# Substitutions in a helical minibinder against FliA

A phenylalanine projecting from a helix of FliA, the flagellar sigma factor, marked one end of the site examined here. From that ring, a strip of leucine, isoleucine and alanine side chains ran along the helix, bordered by neighbouring helices with both nonpolar and charged residues. The target came from a bacterium of the Telluria group and may represent only part of the protein. None of the binders was made or assayed, so all structures and effects on binding are computed predictions.

Target sequence: MRPDAGEVSDLWAYYVHSRDPAARERLLAAYTEFARMLAAKVFARRIFTEMEFDDYFQYARVGLIEAIDRYEPARGIKFETYASSRINGAMLNGIETCSELQQQLHARKRLVSQRVASLAEKAPEQAGAQDVFARLAEIAIGLAVGLALEESGMHMSEDAHYADNSYTAVEMKRLQSRIKVAVRALPPNQRQVITSHYLHHMAFEEVATNMSLTRGRVSQLHKQALAGLRIQLEKSSDMDLRF

Starting binder, 63 residues: SVEEFLKEVYKLFQKLLKGEISVDEVIKKTKKLFEESGIFSKEAKKRVKFLIKILKILEKYSQ

Structure prediction before any mutation:
């Protein structure tokens, strides 16, 4: 359903002066089919199939809203002509963002899979309870080591979490500092694997290329590095915590 | 038994690595499993405490 051209013209004149939210909503409703038509054209020619039509349409509506807020009827350019490029741009920007997010998700899954595979390669049933404890600790250390090494990522949350006892906070900071020291004390190749993989988010294949090693050797160095970190951290009397 | 406890905790860690559960859930479930296991070994208790301490770092800085 489209309103008469005269009704839209009167609505534009009123909205440009008043900026009345109700008039804005009526203009949005009046041009919704125009935005939908543009979304249909982009959707029909799509190469990227990860998004549904409704996603294209929602981005088109964002562009439409921005165009309504910025349009000047006095310039003599028809609204549809003015808005077309802005609506198309909003849709193209949304497509680009979604593609980048999917690529980031795939890379993240690959890194996690490599960590799991590297630490699970030896799970002989004769390993015993002590070896399983060591493996679990090494997994936990691997998860924490990236956070411990990030200097810029250590900002704290708001004061809402300050109610905790400060003694526990001091012990956690001490443990984090000990992880940093332990990483720096690793043999150079082991340290480089840990920092490349956990701090710089490099897959083992990338680390191997940069270090002129095989992927298998990088996986071995990764296991050796985490074992070394565990041994260093277990030696401290500071690890005597209560539940 | 110790073997049963460790098998269950290992499953929790696999879920954590896949993003299927939170670190807080792993900490809570590991403590509960240990309490229910009836394990009284000083060595086992020390190892579980070490594990929990490391996980608490991850919990604190995980957003």
């Amino acid at each position: 359903m489209r309103p008469d051209a005269g009704e839209v013209s009167d609505l534009w004149a009123y909205y440009v002066h008043s900026r009345d939210p109700a008039a804005r909503e009526r203009l949005l409703a009046a041009y919704t089919e125009f935005a939908r038509m543009l979304a249909a054209k982009v959707f029909a020619r799509r190469i990227f199939t990860e998004m549904e039509f409704d996603d294209y349409f929602q981005y088109a509506r964002v562009g439409l809203i921005e165009a309504i807020d910025r349009y000047e009827p006095a310039r003599g350019i028809k609204f549809e002509t003015y808005a077309s490029s802005r609506i198309n741009g909003a849709m193209l920007n949304g497509i680009e963002t979604c593609s980048e997010l999917q690529q980031q998700l795939h890379a993240r899954k690959r890194l996690v899979s490599q960590r799991v595979a590297s630490l699970a390669e030896k799970a002989p049933e004769q390993a015993g309870a002590q070896d399983v404890f060591a493996r679990l600790a090494e997994i936990a250390i691997g998860l924490a080591v990236g956070l411990a090494l990030e200097e810029s990522g250590m900002h704290m949350s708001e004061d809402a979490h300050y109610a905790d006892n400060s003694y526990t906070a001091v012990e956690m900071k001490r443990l984090q500092s000990r992880i940093k020291v332990a990483v720096r004390a690793l043999p150079p190749n082991q340290r480089q694997v840990i920092t490349s993989h956990y701090l710089h988010h490099m897959a083992f294949e990338e680390v191997a290329t940069n270090m002129s090693l095989t992927r298998g050797r990088v996986s071995q160095l990764h296991k050796q590095a985490l074992a070394g970190l565990r041994i260093q951290l277990e030696k401290s009397s500071d690890m005597d915590l209560r539940f | 038994s110790v073997e049963e406890f460790l098998k269950e905790v290992y499953k929790l860690f696999q879920k954590l690595l896949k993003g299927e559960i939170s670190v807080d859930e792993v900490i809570k479930k590991t403590k509960k499993l240990f309490e229910e296991s009836g394990i009284f070994s000083k060595e086992a208790k020390k190892r579980v405490k070490f594990l929990i301490k490391i996980l608490k770092i991850l919990e604190k800085y995980s957003q």

The phenylalanine was target Phe133, and the starting binder met the strip with its first and third helices. Throughout, residues numbered up to 63 belong to the binder and those above 100 to the target. Each variant was compared with the parent sequence, meaning the best design at that point.

## p.Arg47Gln

After p.Arg47Gln, the predicted affinity for the target was much lower. Arg47, on the binder's third helix, had lain against target Phe133 and formed a salt bridge with Glu234. The variant could not be placed on the target with confidence, so its contacts are unknown. Glutamine is shorter and uncharged, and this parent may have depended on the charge pair. The substitution was discarded.

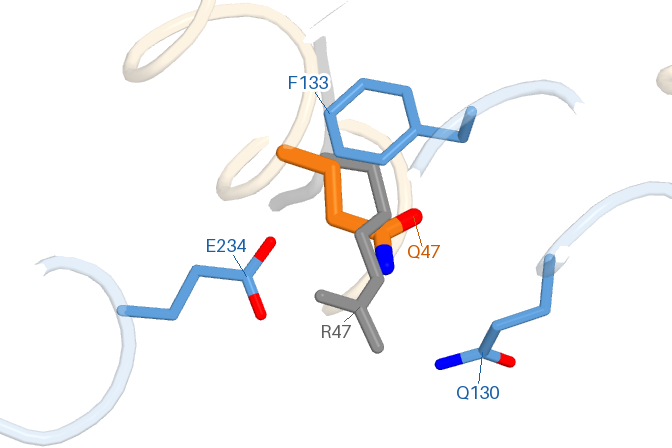
Binder p.Arg47Gln near target Gln130, Phe133 and Glu234, with the old side chain in gray, the new one in orange and target residues in blue. Throughout, dashed lines are the polar contacts of just the one model drawn; the text counts only contacts that most of the models share.

## p.Tyr10Trp

Were the binder to take on p.Tyr10Trp, the expected result would be an improvement in binding. Tyr10, on the first helix, had touched only target Leu136. Tryptophan kept that contact and extended to Ala123, Pro124, Arg135 and Ile139. Elsewhere, Phe50 gained a contact with Ser237 and Ile57 with Ala144. The broader indole ring probably covered surface between the target's helix and the adjoining loop that tyrosine had left open. Trp10 was carried forward.

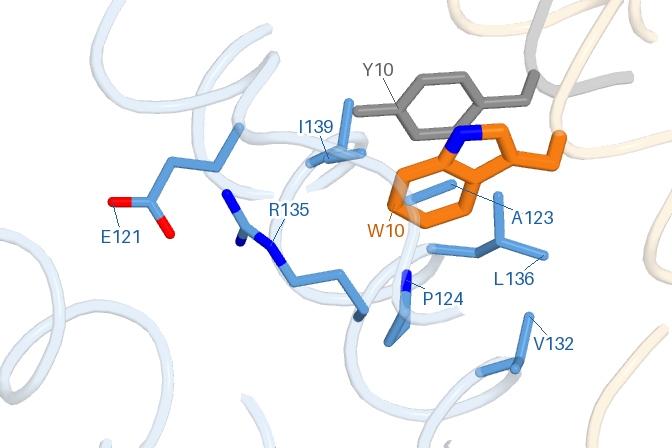
Binder p.Tyr10Trp with target Ala123, Pro124, Arg135, Leu136 and Ile139.

## p.Arg47Gln in the Trp10 background

The p.Arg47Gln substitution, applied to the new parent sequence, sharply reduced predicted affinity. Gln47 still touched target Phe133 but lacked arginine's contact with Gln130 and its salt bridge to Glu234. Lys49 also lost its hold on Leu241, including a hydrogen bond to the backbone, and Ile57 parted from Ala144. These wider losses suggest that, in this background, arginine helped to position the third helix. Arg47 was retained.

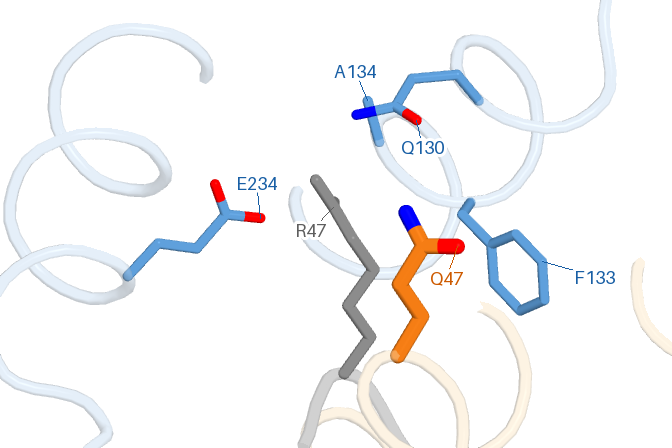
Binder p.Arg47Gln with target Gln130, Phe133, Ala134 and Glu234.

## p.Leu17Phe

A change was made to the binder's first helix, p.Leu17Phe, and the computed outcome for binding was a steep decline. Leucine had sat among target Leu119, Ala120, Ile139 and Leu143. Phenylalanine kept Ala120 and Ile139 and reached Val116, but left both leucines. Leu16 also lost Leu143, while Phe5 and Val48 lost the distant Phe133. The rigid ring may have fitted this aliphatic patch poorly and shifted the binder. Leu17 stayed.

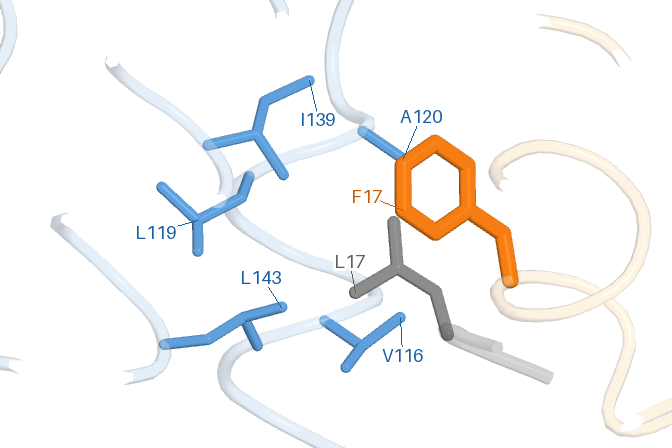
Binder p.Leu17Phe among target Val116, Leu119, Ala120, Ile139 and Leu143.

## p.Leu16Lys + p.Lys45Glu

The prediction for p.Leu16Lys + p.Lys45Glu was a major setback, and no reliable complex was obtained. Leu16, on the first helix, had rested against target Leu143, whereas Lys45, on the third, only grazed Phe243. Lysine at position 16 would bring a charge to a nonpolar contact, which is a plausible cause, but the charge reversal at position 45 could also have contributed. Neither was kept.

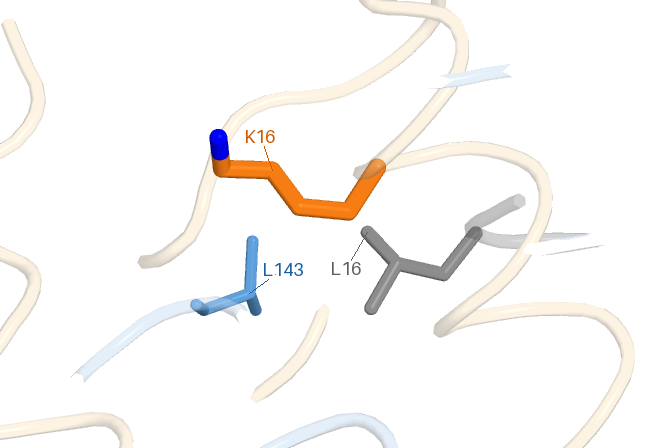
Binder p.Leu16Lys beside target Leu143.

## p.Leu6Val + p.Ala44Gln

When p.Leu6Val + p.Ala44Gln was introduced into the parent sequence, predicted binding fell sharply. Leu6 had fitted against target Ala129, Val132 and Phe133, and Ala44 had been at the very edge of contact with Phe133. The variant's position on the target was uncertain. Valine may have been too short to fill leucine's place, or glutamine may have crowded the ring from the third helix. Both were dropped.

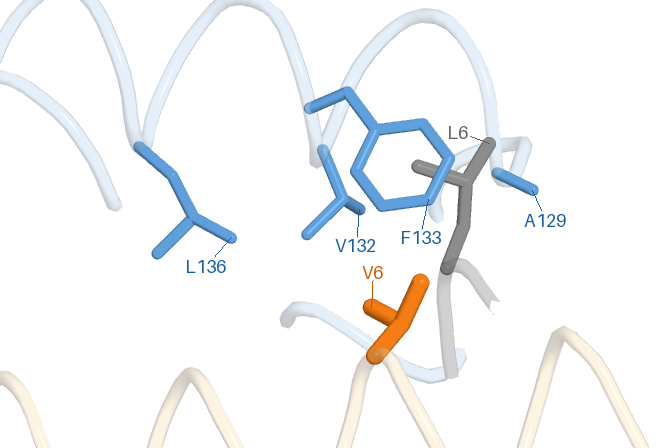
Binder p.Leu6Val with target Ala129, Val132, Phe133 and Leu136.

## p.Leu51Ile + p.Leu58Met

After p.Leu51Ile + p.Leu58Met, the modelled affinity was higher. Both positions faced the nonpolar strip from the third helix. Ile51 kept leucine's contact with target Leu136 and added Ala137, while Met58 kept Leu143 and added Ala144 and Leu147. Arg47 also gained a hydrogen bond to Gln130. Small alanine side chains leave shallow hollows along a helix, and the reshaped residues probably filled these more closely. The gain could not be assigned to either alone, and both were carried forward.

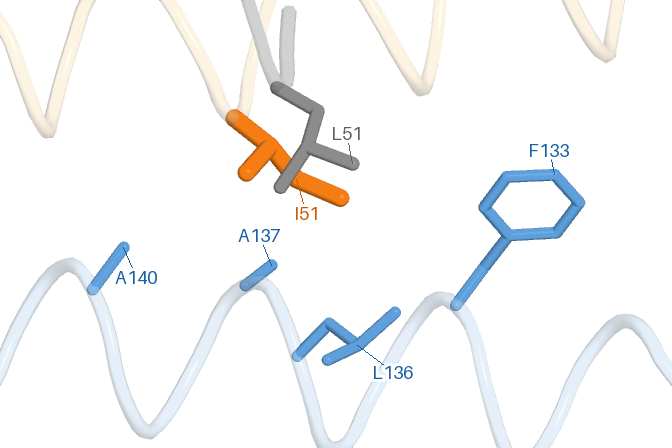
Binder p.Leu51Ile with target Phe133, Leu136, Ala137 and Ala140.

## p.Lys31Met + p.Lys53Phe

Were the binder to acquire p.Lys31Met + p.Lys53Phe, the predicted result would be a loss of binding. Met31, on the second helix, touched target Phe243 just as lysine had. Phe53 kept lysine's contacts with Met172, Leu175 and Leu241 and added Glu171 and Met239. The broader contact did not explain the decline. One possibility is that lysine better suited the border beside acidic Glu171, although two positive charges were removed at once. The parent sequence was unchanged.

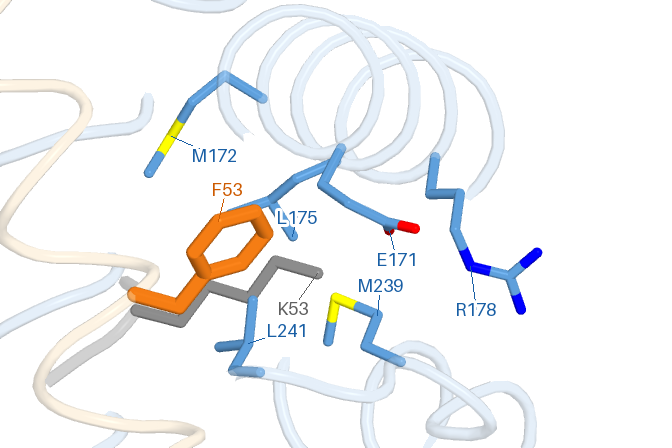
Binder p.Lys53Phe with target Glu171, Met172, Leu175, Arg178, Met239 and Leu241.

## p.Val48Glu

The p.Val48Glu substitution greatly reduced predicted affinity and left no trustworthy binding arrangement. Val48, on the third helix, had been one of the side chains surrounding target Phe133. A carboxylate there would probably have to shed water against an aromatic ring that offers no compensating charge. Because it was the only substitution, the loss could be traced to this position, and valine was kept.

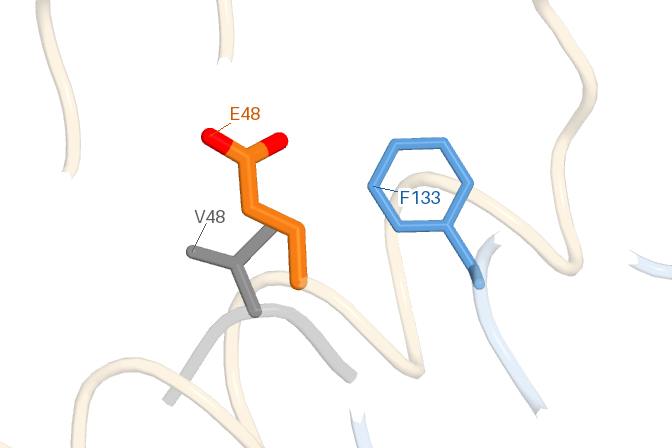
Binder p.Val48Glu beside target Phe133.

## p.Phe50Val

The binder was altered by p.Phe50Val, and the expected outcome for binding was a large decline. Phe50 had spanned target Ala137 on the central strip and Leu233, Glu234 and Ser237 near the C-terminus. No dependable complex was found for the variant. Valine is also nonpolar but probably lacked the reach to bridge these two parts of the target. Phe50 remained.

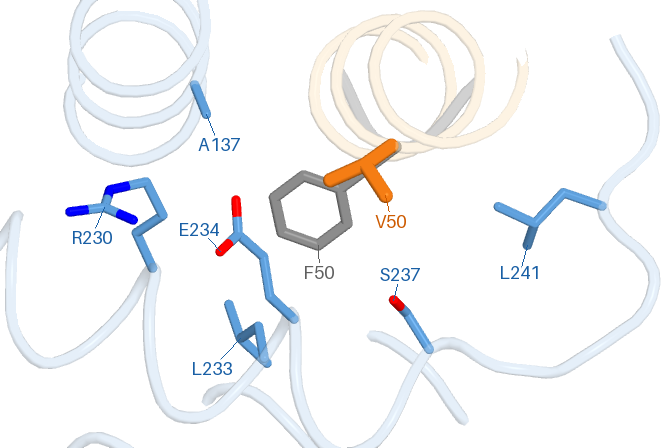
Binder p.Phe50Val, with the variant laid onto the earlier design's pose, near target Ala137, Leu233, Glu234 and Ser237.

## p.Ile57Phe + p.Met58Val

The prediction for p.Ile57Phe + p.Met58Val was an improvement. Ile57, late in the third helix, had touched target Ala144 and Leu175, and phenylalanine added Ala148, Met172 and Gln176. Val58 met Leu143, Ala144 and Leu147, as methionine had. Phe50 gained Ile141 and Tyr61 gained Met172, whereas Leu16 lost Leu143 and Leu17 lost both Ala120 and Leu143.

The ring appeared to fill the space between two target helices, and its smaller neighbour may have made room for it. Their separate contributions were not resolved, and both entered the parent sequence.

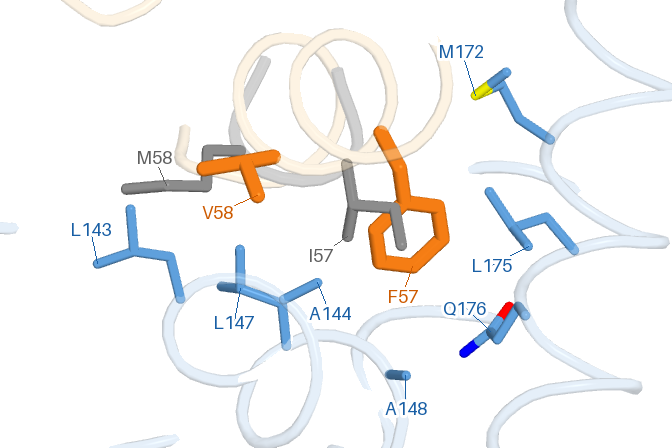
Binder p.Ile57Phe + p.Met58Val with target Leu143, Ala144, Leu147, Ala148, Met172, Leu175 and Gln176.

## p.Arg47Gln + p.Lys49Asp

When p.Arg47Gln + p.Lys49Asp was introduced, predicted binding held about steady. Gln47 gave up the salt bridge to target Glu234 but stayed against Phe133 and formed a hydrogen bond with Gln130. Lys49 had no consistent contact in this parent, and aspartate only brushed Leu241. Phe5 regained Phe133.

The result contrasted with the earlier losses from p.Arg47Gln. Closer packing elsewhere may have made the salt bridge dispensable, though compensation by Asp49 could not be excluded. With no gain, the variant was not adopted.

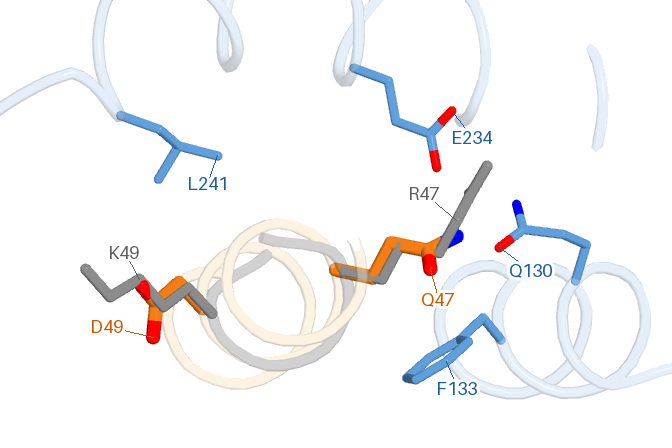
Binder p.Arg47Gln + p.Lys49Asp with target Gln130, Phe133, Glu234 and Leu241.

## p.Phe57Tyr

After p.Phe57Tyr, the computed affinity was essentially the same. Tyrosine preserved the ring's contacts with target Ala144, Ala148, Met172, Leu175 and Gln176, and added a hydrogen bond to Gln176. That bond may only have repaid the cost of taking the hydroxyl out of water. The position accepted either aromatic residue, and Phe57 was retained.

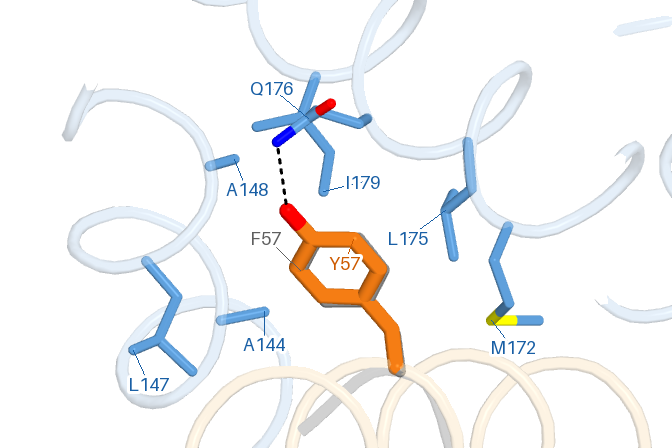
Binder p.Phe57Tyr with target Ala144, Ala148, Met172, Leu175 and Gln176.

## p.Arg47Ser + p.Tyr61Arg

Were the binder to take on p.Arg47Ser + p.Tyr61Arg, little change in binding would be expected. Ser47 touched target Phe133 without a salt bridge to Glu234. Near the binder's C-terminus, Arg61 kept tyrosine's contact with Leu147 but exchanged Met156 and Met172 for hydrogen bonds to Gln176 and the Leu147 backbone. Phe5 recovered Phe133, and Leu17 recovered Ala120. Polar bonds may have offset the lost contacts, although the two substitutions could have masked each other. Neither was carried forward.

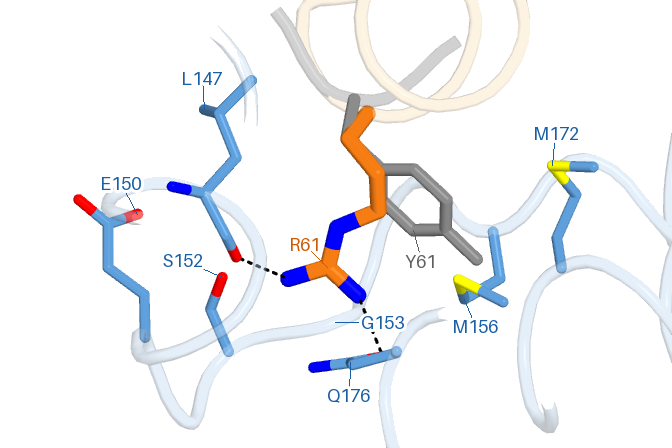
Binder p.Tyr61Arg with target Leu147, Met156, Met172 and Gln176.

## p.Arg47Gln + p.Phe50Tyr

The p.Arg47Gln + p.Phe50Tyr pair was roughly neutral with respect to predicted affinity. Gln47 again touched target Phe133 and made no salt bridge. Tyr50 held Ala137, Leu233 and Glu234 while trading Ile141 for Met239, and both Lys53 and Ile54 lost Leu175. Unlike valine, tyrosine preserved the ring that bridged the two target segments, which probably explains its tolerance. The parent sequence stood.

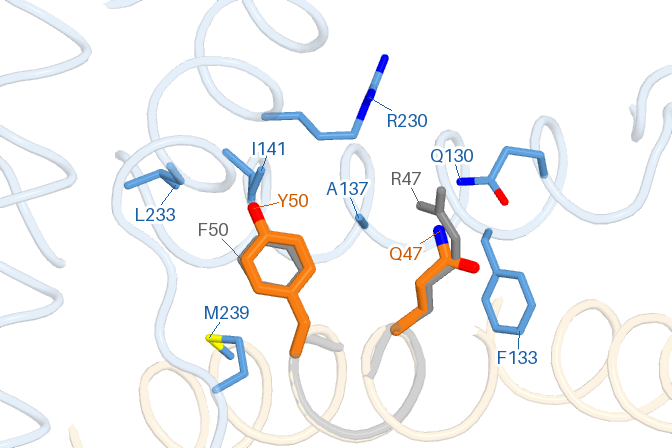
Binder p.Arg47Gln + p.Phe50Tyr with target Gln130, Phe133, Ala137, Ile141, Leu233 and Met239.

## p.Leu6Met + p.Phe57Ile

The binder was given p.Leu6Met + p.Phe57Ile, and the modelled outcome for binding was a decline. Met6 kept target Val132 and Phe133 but moved from Ala129 to Leu136. Ile57 lost Ala148 while keeping the ring's other partners. Nearby, Lys56 reached Met172, and Tyr61 left Met172 for Glu151 and a hydrogen bond to Gln176. The result was consistent with a preference for an aromatic residue at position 57, but methionine may have shared responsibility. Both were discarded.

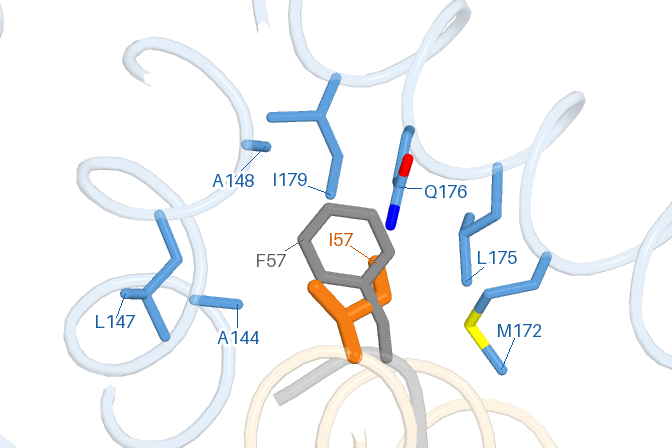
Binder p.Phe57Ile with target Ala144, Ala148, Met172, Leu175 and Gln176.

## p.Ile51Met + p.Lys56His

The prediction for p.Ile51Met + p.Lys56His was an approximately neutral change. Met51 remained against target Leu136 but lost Ala137. Lys56, also on the third helix, had scarcely reached Met172, whereas histidine lay against Ser166 and Tyr167. Lys53 also met Tyr167, and Lys49 and Phe50 met Leu241. These peripheral additions may have been worth little, or may have balanced a looser fit at position 51. The variant was not adopted.

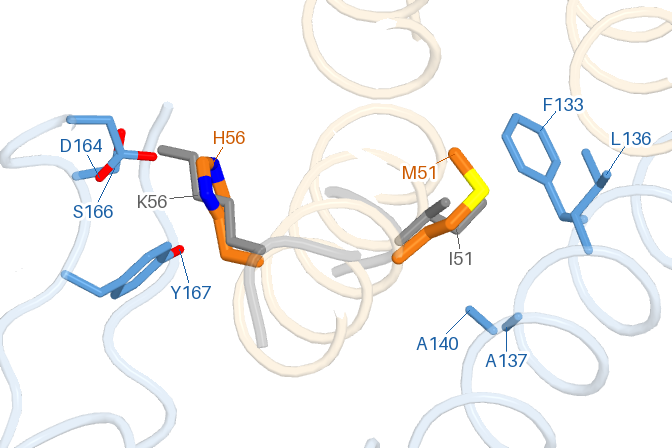
Binder p.Ile51Met + p.Lys56His with target Leu136, Ala137, Ser166 and Tyr167.

## p.Leu6Phe + p.Ile54Arg

When p.Leu6Phe + p.Ile54Arg was introduced into the parent sequence, predicted binding deteriorated severely, and the binder could not be confidently positioned. Ile54 had occupied the middle of the interface against target Ala140, Ile141 and Leu175, where a long, charged arginine would probably be hard to bury. Phenylalanine might also have overfilled the space that Leu6 held beside Ala129, Val132 and Phe133. Either could account for the loss, and neither was kept.

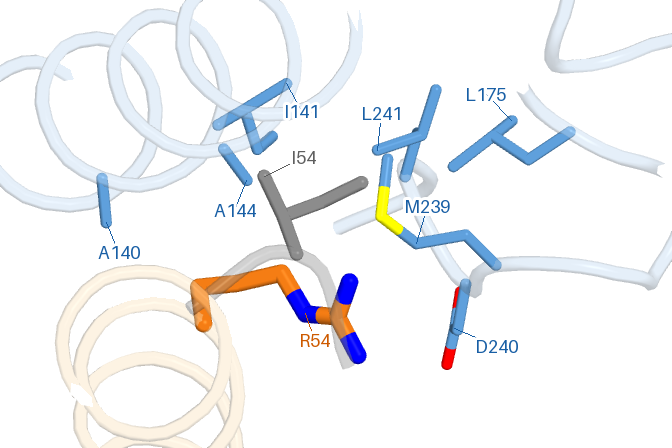
Binder p.Ile54Arg with target Ala140, Ile141, Ala144 and Leu175.

## The resulting design

The best design carried p.Tyr10Trp + p.Leu51Ile + p.Ile57Phe + p.Leu58Val relative to the start. It was predicted to bind far better than the starting binder, and its interface was modelled with confidence.

Final binder: SVEEFLKEVWKLFQKLLKGEISVDEVIKKTKKLFEESGIFSKEAKKRVKFIIKILKFVEKYSQ

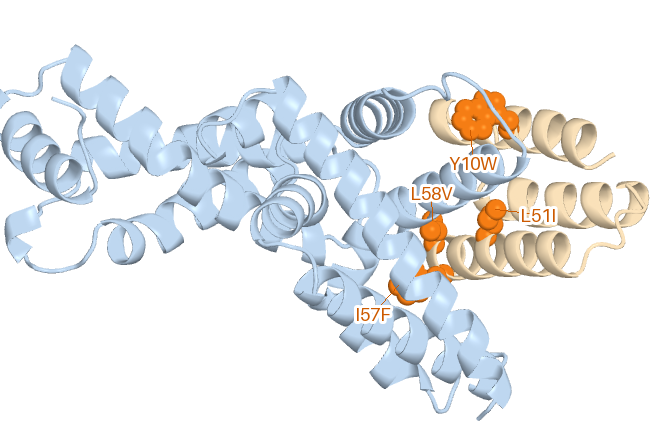
The whole final complex, with the target in pale blue, the binder in pale orange and side chains that differ from the start as orange spheres.

## What the predictions favored at this site

The predictions favored continuous nonpolar coverage of the target helix from Phe133 to Leu147, with aromatic rings reaching out to neighbouring segments. Tryptophan at binder position 10 covered Pro124, Arg135, Leu136 and Ile139. A ring at position 50 bridged Ala137 and Leu233, and one at position 57 lay between Ala144 and Leu175. Phenylalanine and tyrosine both appeared suitable at these last two positions.

Aliphatic residues supplied the rest of the core: Leu6 and Val48 around Phe133, Leu17 against Ile139, and Ile51, Ile54 and Val58 along the strip. Polar residues suited the border, where Lys53 paired with Glu171 and position 61 appeared to tolerate arginine. The salt bridge from Arg47 to Glu234 seemed important in the early parents but replaceable in the later one, where it was only ever removed alongside another substitution.

The clearest things to avoid were an acidic residue at position 48, a small side chain at 50 and a bulky ring at 17. Charges at positions 16 and 54, replacements of Leu6 and phenylalanine at 53 also accompanied predicted losses, though only in paired substitutions. Extra contacts or hydrogen bonds at the margins did not by themselves ensure better predicted binding.